# Designing a minibinder against a bacterial hemerythrin-like domain-containing protein

The target is a bacterial hemerythrin-like domain-containing protein.

Target sequence: MMKEERVLFPYVVRMEEAVIQKEPVLPPPFGSVQNPVSMMEHEHDSAGNALRAMREACCGYTAPGDACISYQTLYKALADFEADLHEHIHLENNILFPRAIAMEKAHAR

Starting binder: QKEEKEKKKLSLYRFIKKRFKGSHMTSNIKYVAKQIKKAIKESKSKGNAYYFDKAIKFYKIFMQIWKSFA

Backbone model:
């Protein structure tokens, strides 16, 4: 289970439910959503650096013409993984995390 | 207008629900790890040191990415 699924997401779901039902938003055990968000944004930077290293190591996911089929399949899998992870990071950093922080700020005091 | 505001308020729940079920990284990680392992085995059995060393490098980098999320 990913770290965000264990800690952040359960709280964010409960916070949004409380807001919709017009109930008090209880403080999280980790103090504020900003704390796990900051940690995860740092981990996203580390992942971005590793993705760049992977892209460089495989020359932009272009398999050599003499590479075996399993190697060519690997290169396609790595390219698809990078695209998926980039989208994941983008959605969290630029949409989910800012909205969770704004919701907490508006409703927790 | 109220319906649009309520859709915005529900977007976090719908986003998280989709990410919890539909785009879970566990399946993607398992598939990529399987493909790296296949490339390692094939290059080893064919005696291709160049492709073997590259596949090992991909594995090490991939584990760094997985560690960032696990």
């Amino acid at each position: 289970m990913m770290k965000e699924e264990r800690v952040l997401f359960p709280y964010v779901v409960r916070m949004e439910e409380a807001v919709i039902q017009k109930e008090p938003v209880l403080p999280p055990p980790f103090g504020s959503v900003q704390n796990p968000v900051s940690m995860m944004e740092h981990e996203h930077d580390s992942a971005g650096n590793a993705l760049r290293a992977m892209r460089e190591a495989c020359c932009g996911y272009t398999a050599p013409g003499d590479a075996c089929i399993s190697y060519q399949t690997l290169y396609k899998a790595l390219a698809d993984f990078e695209a998926d992870l980039h989208e994941h990071i983008h959605l969290e950093n630029n949409i989910l995390f800012p909205r969770a922080i704004a919701m907490e700020k508006a409703h927790a005091r | 207008q109220k319906e649009e505001k309520e859709k915005k308020k529900l977007s976090l729940y719908r986003f998280i629900k989709k990410r919890f079920k539909g785009s879970h990284m566990t399946s993607n990680i398992k598939y990529v790890a399987k493909q790296i392992k296949k490339a390692i085995k094939e290059s080893k059995s064919k005696g291709n040191a160049y492709y073997f060393d590259k596949a090992i490098k991909f594995y090490k980098i991939f584990m760094q990415i997985w560690k960032s999320f696990a």

Every structure and binding outcome here is computed from models of the binder with its target, and none is measured.

## 1. Tyr13 to Asp, Lys38 to Pro, Glu42 to Met

Binder Tyr13 touches target Val13 and Glu16, Lys38 grazes target Ser70, and Glu42 hydrogen-bonds to that serine. The calculation strongly disfavors this mutant. Asp13 keeps the tyrosine's contacts, but Met42 loses the hydrogen bonds, and hydrophobic contacts elsewhere drop away. Pro38 sits inside helix 3 and may distort it, though the substitutions cannot be separated.

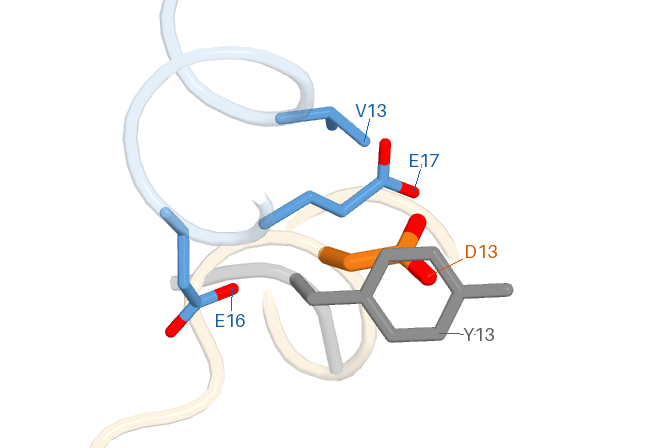
Tyr13 to Asp near target Val13, Glu16 and Glu17, with the old side chain gray, the new one orange and target residues blue. Dashes in these pictures mark polar contacts in a single prediction; a bond that most other predictions lack is treated as absent in the text.

## 2. Ala39 to Val, Phe58 to His, Ile65 to Arg

Binder Ala39 touches target Tyr71. On helix 4, Phe58 lies among target Tyr71, Leu74, Tyr75 and Leu78, while Ile65 meets target Ala50, Leu51 and Phe81. The predicted effect is negative. Val39 adds contacts, His58 hydrogen-bonds to the tyrosines but leaves both leucines, and Arg65 trades Leu51 and Phe81 for a salt bridge with target Glu43. Polar bonds probably repay too little of the lost hydrophobic packing.

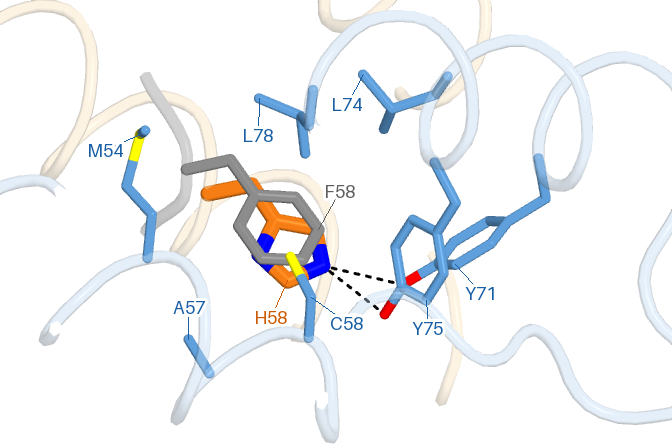
Phe58 to His among target Tyr71, Leu74, Tyr75 and Leu78.

## 3. Phe62 to Gln

Binder Phe62, on helix 4, rests against target Met54 and Phe81. By the model, the mutant is less likely to bind. Gln62 holds neither contact. As a lone substitution, this is good evidence that the greasy patch prefers a hydrophobic partner to an amide.

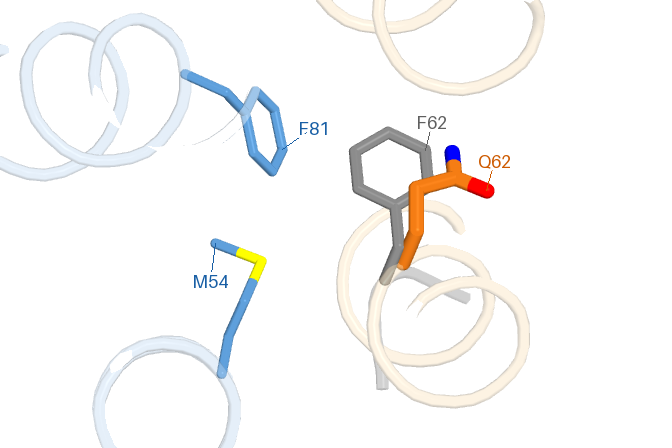
Phe62 to Gln beside target Met54 and Phe81.

## 4. Ala39 to Val, Tyr51 to Gln, Ala70 to Gln

Binder Ala39 touches target Tyr71, Tyr51 spans target Pro64, Asp66, Ala67 and Tyr71, and the terminal Ala70 brushes target Lys3 and Arg6. This mutant is superior by the score and becomes the running best, carrying all three substitutions forward. Val39 now reaches target Ser70 and Leu74 too, Gln51 keeps only Tyr71, and Gln70 forms a backbone hydrogen bond with Arg6. Fuller packing by valine is a plausible contributor, although it was also present in mutant 2.

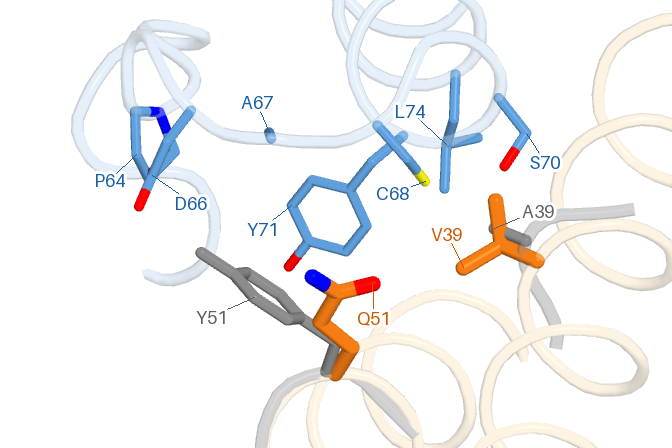
Tyr51 to Gln and Ala39 to Val, with target Asp66, Ser70, Tyr71 and Leu74.

## 5. Tyr13 to Lys

In this model of the running best, binder Tyr13 on helix 2 has no lasting hold on the target. Predicted binding is essentially unchanged, so Tyr13 stays. Lys13 touches target Val13, bonds to Glu16 through the backbone and forms a salt bridge with Glu17. Hydrogen bonds from the binder's C-terminus to target Lys3 and Arg6 disappear, perhaps offsetting the gain.

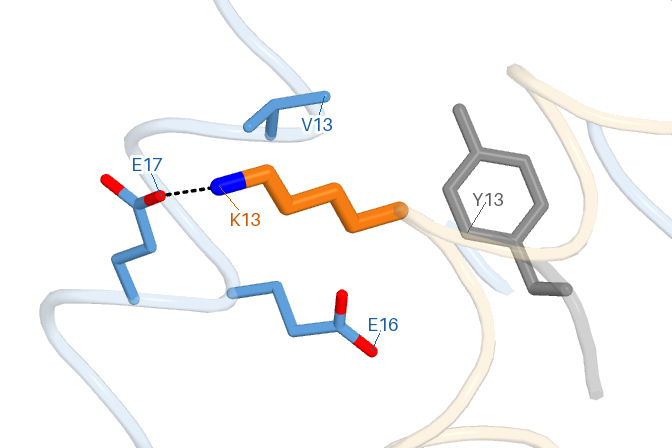
Tyr13 to Lys near target Val13, Glu16 and Glu17, with the old binder laid onto the new pose.

## 6. Arg14 to Phe, Gly22 to Lys, Ser68 to Ile

Binder Arg14 and Gly22 do not engage the target, and Ser68 skims target Glu43, Ser46 and Ala47. The calculation shows no real preference, and the running best stands. Ile68 sits more firmly on those same residues, while Phe14 and Lys22 remain unengaged and the C-terminal hydrogen bonds are again lost. This partly polar surface may offer isoleucine little reward.

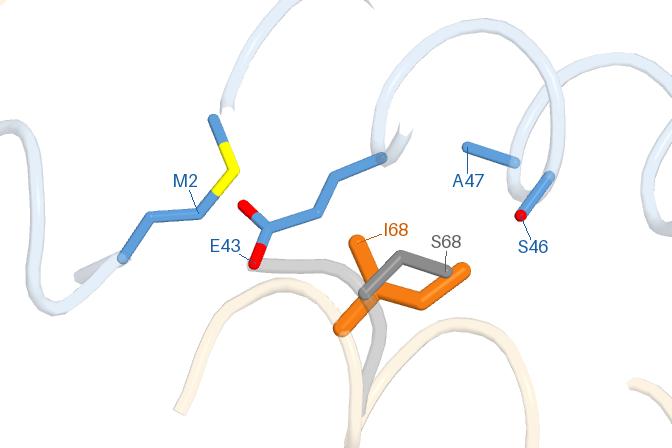
Ser68 to Ile beside target Glu43, Ser46 and Ala47.

## 7. Phe69 to Met

Binder Phe69, at the end of helix 4, contacts target Met2, His44, Ala47 and Leu85, and its backbone bonds to target Lys3. The predicted effect is neutral, and Phe69 is retained. Met69 gives up Ala47 and the backbone bond but keeps the rest, suggesting that a flexible hydrophobic chain can stand in for the ring.

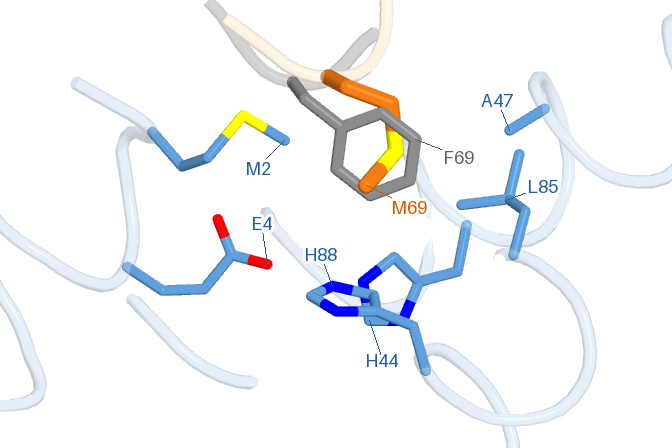
Phe69 to Met among target Met2, His44, Ala47 and Leu85.

## 8. Lys57 to Glu

Binder Lys57, on helix 4, leans against target Ala57. The substitution is predicted to strengthen binding, and Glu57 joins the running best. It only just reaches that alanine, so contacts do not explain the gain. One possibility is that a negative charge eases repulsion within this lysine-rich binder.

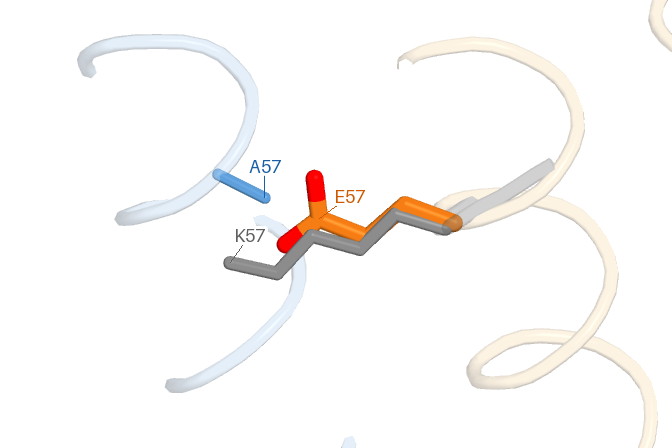
Lys57 to Glu next to target Ala57.

## 9. Ser11 to Ala, Asn28 to Arg, Gln35 to Leu

Binder Ser11 grazes target Glu16. On helix 3, Asn28 hydrogen-bonds to target Asp84 and Gln35 touches target Leu74. The mutant is about level by the score and is not kept. Ala11 gains a backbone bond to Glu16, Arg28 forms a salt bridge with Asp84, and Leu35 adds target Thr73. Binder Tyr31 loses target Ala77, so gains and losses may cancel.

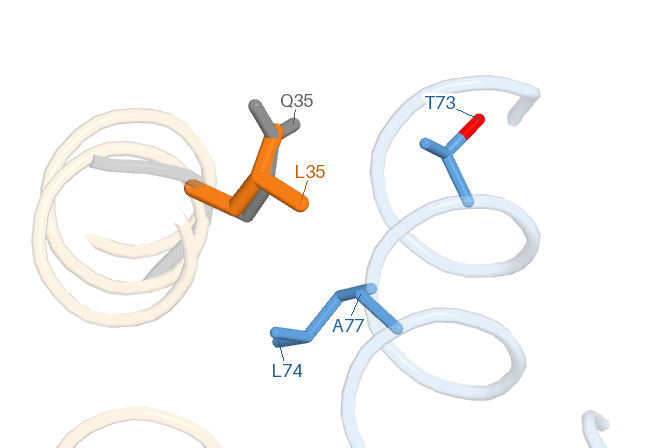
Gln35 to Leu near target Thr73, Leu74 and Ala77.

## 10. Gln1 to Ser, Arg14 to Phe, Asn28 to Arg

Binder Gln1 and Arg14 lie clear of the target, while Asn28 bonds to target Asp84. The model finds the mutant about as likely to bind as the running best, which stays. Ser1 and Phe14 form no stable contacts, and Arg28 again pairs with Asp84. Swapping a hydrogen bond for a salt bridge seems to buy little here.

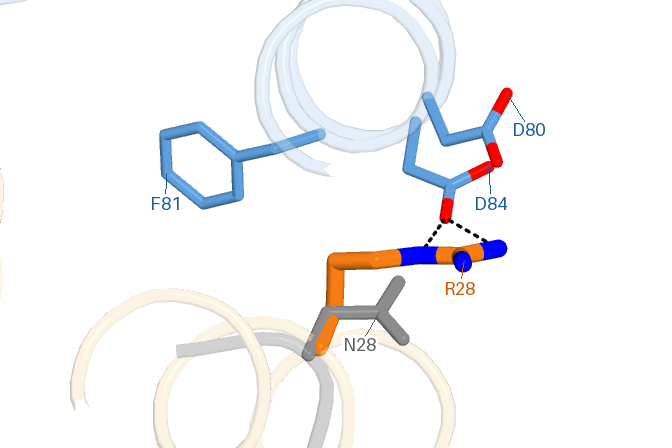
Asn28 to Arg beside target Asp80, Phe81 and Asp84.

## 11. Lys54 to Trp, Ser68 to Tyr, Gln70 to Leu

Binder Lys54 hydrogen-bonds to the backbone of target Ala57, Ser68 lightly contacts the surface around target Glu43, and Gln70 bonds to target Arg6. The predicted effect is strongly negative. Trp54 adds target Cys58, Tyr71 and Tyr75, Tyr68 settles against target Glu43 and Ser46, and Leu70 lets go of Arg6. Binder Phe69 loses target His44 and Ala47, so the added bulk may shift helix 4 out of position.

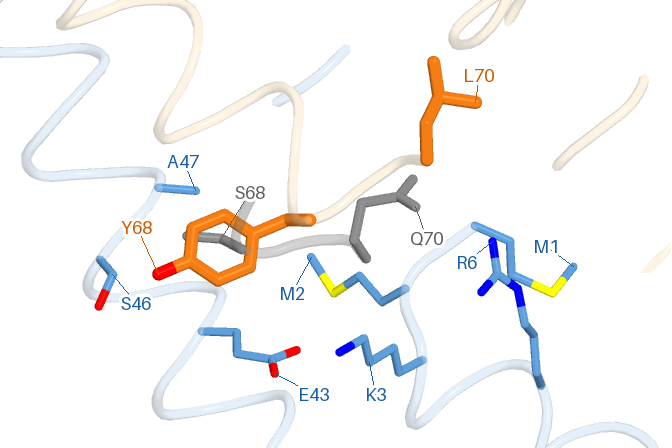
Ser68 to Tyr and Gln70 to Leu, with target Met2, Arg6, Glu43 and Ser46.

## 12. Lys18 to Met

Binder Lys18, on helix 2, has no regular partner on the target. Predicted binding hardly moves, and the lysine remains. Met18 finds no partner either, as expected for a position outside the interface.

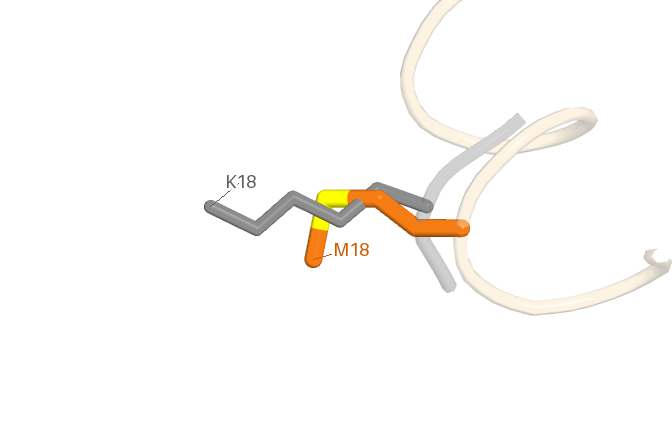
Lys18 to Met, with no target residue close enough to draw.

## 13. Lys8 to Arg, Ile36 to Glu, Phe58 to His

Binder Lys8 is off the interface, Ile36 touches target Leu74, and Phe58 fills the patch between target Met54, Leu74, Tyr75 and Leu78. This combination is disfavored by the calculation. Arg8 stays unengaged, Glu36 puts a charge against Leu74, and His58 loses target Met54, Ala57 and Leu74. As in mutant 2, polarity on a hydrophobic surface is the likely cost, though His58 never appears alone.

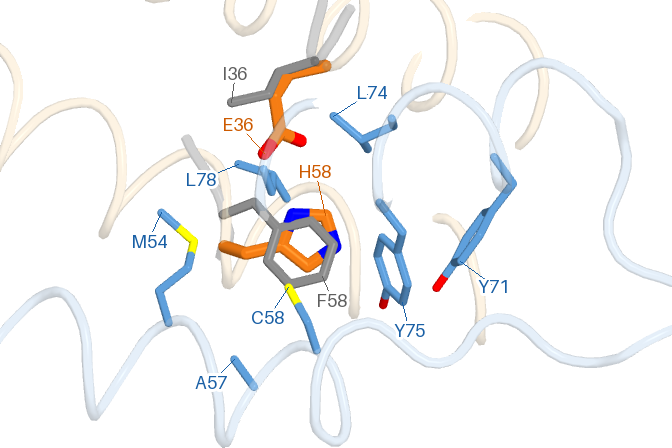
Phe58 to His and Ile36 to Glu, with target Met54, Leu74, Tyr75 and Leu78.

## 14. Leu12 to Asn, Ile16 to Phe, Asn28 to Tyr

On helix 2, binder Leu12 meets target Val12, Glu16, Arg99 and Met103, and Ile16 meets target Phe9 and Leu96. Binder Asn28 bonds to target Asp84. Together the substitutions are predicted to weaken binding. Asn12 detaches, Phe16 trades Phe9 for target Leu91 and Glu92, and Tyr28 moves to target Asp80 and Phe81. Losing the leucine anchor while enlarging its neighbor probably unseats helix 2.

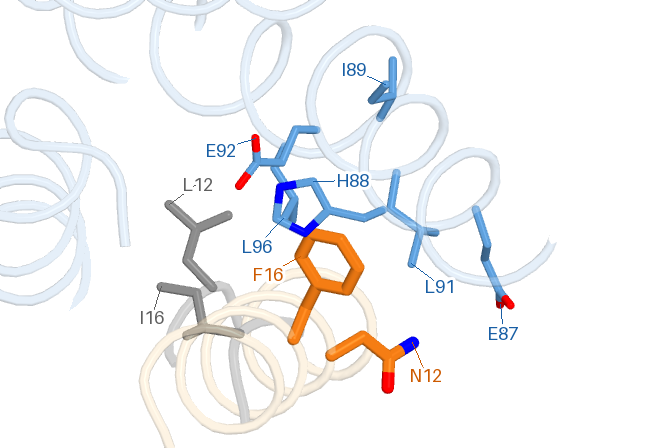
Ile16 to Phe and Leu12 to Asn near target Leu91, Glu92 and Leu96, with the old binder laid onto the new pose.

## 15. Tyr13 to Asn, Lys21 to Asn, Met25 to Leu

Binder Tyr13 here touches target Val13 and Glu16, Lys21 sits free in a loop, and Met25 contacts target Met2, Leu85 and His88. The score is much the same, so nothing is carried forward. Asn13 keeps the tyrosine's contacts, Asn21 stays free, and Leu25 exchanges Met2 for target Phe81 and Asp84. Either hydrophobic side chain appears adequate at position 25.

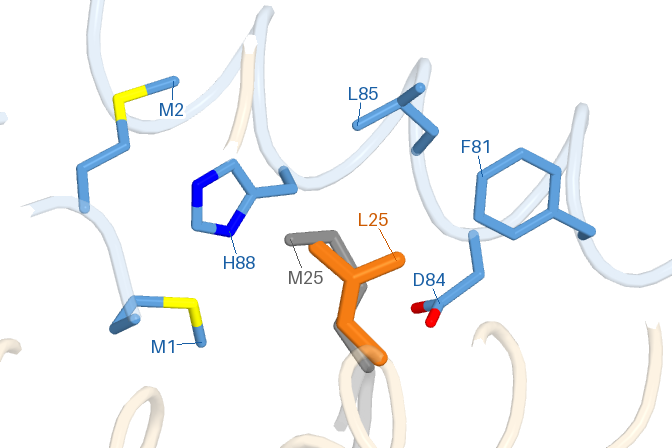
Met25 to Leu among target Met2, Phe81, Asp84, Leu85 and His88.

## 16. Gln51 to Tyr, Glu57 to Trp, Phe62 to Ser

Binder Gln51 touches target Tyr71, Glu57 brushes target Ala57, and Phe62 covers target Met54 and Phe81. The mutant is inferior by the score. Tyr51 contacts only Tyr71, Trp57 spreads over target Ala53, Met54 and Ala57, and Ser62 scarcely reaches the phenylalanine's former partners. Mutant 3 makes the loss of Phe62 a likely cause, but removing Glu57 may also matter.

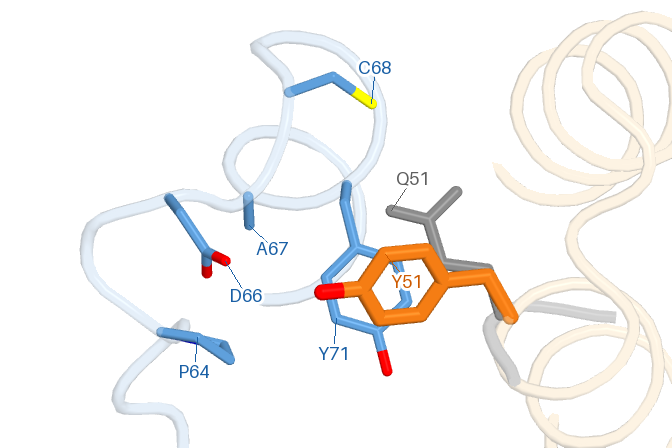
Gln51 to Tyr near target Pro64, Asp66, Ala67 and Tyr71.

## 17. Gly22 to Tyr, Ile36 to Trp, Glu42 to Met

Along helix 3, binder Gly22 grazes target Glu5, Ile36 touches target Leu74, and Glu42 hydrogen-bonds to target Ser70. The model rates this mutant far less likely to bind. Tyr22 reaches target Met2, Glu5, Phe9, His88 and Glu92, Trp36 adds target Leu78, and Met42 touches Ser70 without bonding. Binder Phe58 loses target Met54 and Leu74, suggesting that the large rings crowd the existing packing. Met42, shared with mutant 1, is also suspect.

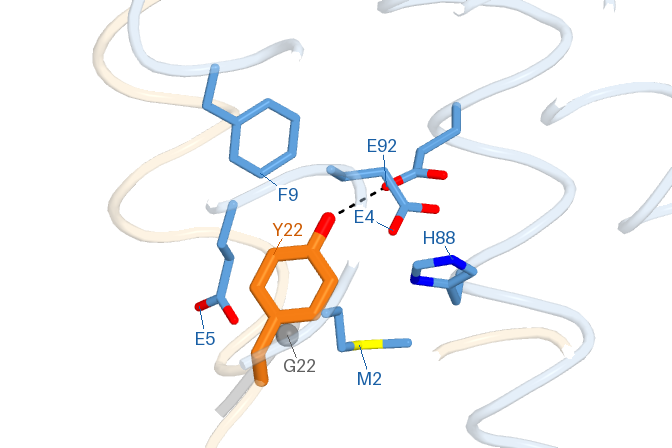
Gly22 to Tyr among target Met2, Glu5, Phe9, His88 and Glu92.

## What this target wants from a binder

The best design overall is mutant 8, which combines Ala39 to Val, Tyr51 to Gln, Lys57 to Glu and Ala70 to Gln. It is superior to the start by the score, and its interface is predicted with confidence.

Final binder: QKEEKEKKKLSLYRFIKKRFKGSHMTSNIKYVAKQIKKVIKESKSKGNAYQFDKAIEFYKIFMQIWKSFQ

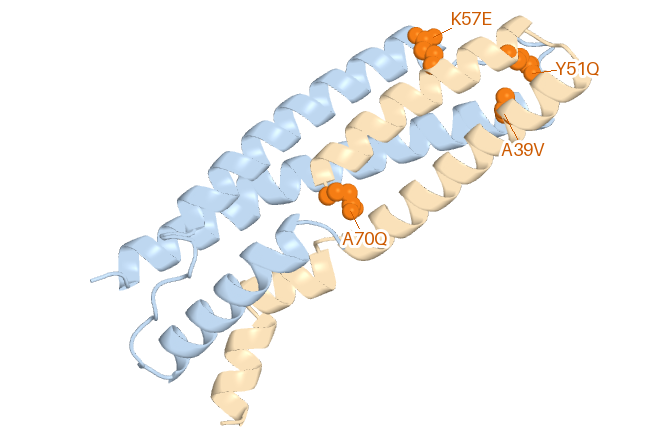
The final complex, with the target pale blue, the binder pale orange and side chains that differ from the start as orange spheres.

The predictions favor a hydrophobic face on binder helix 4. Phe58, Ile61, Phe62 and Ile65 cover target Ala50, Leu51, Met54, Leu74, Leu78 and Phe81, with the most direct evidence for Phe62. Position 69 accepts Phe or Met. On helix 3, the models favor modest aliphatic side chains, with Ile36 and Val39 at target Leu74 and Met or Leu at position 25. On helix 2, Leu12 and Ile16 hold the patch around target Phe9, Val12 and Leu96.

Polar residues suit the margins in these models. Glu is favored over Lys at binder position 57, and Glu42 seems worth keeping for its bond to target Ser70. Binder positions 13, 14 and 18 look tolerant.

The predictions argue against polar or charged residues on the hydrophobic face and, more tentatively, against proline within helix 3 or several bulky additions at once. Extra contacts bring no predicted benefit in the mutants where they displace existing hydrophobic packing.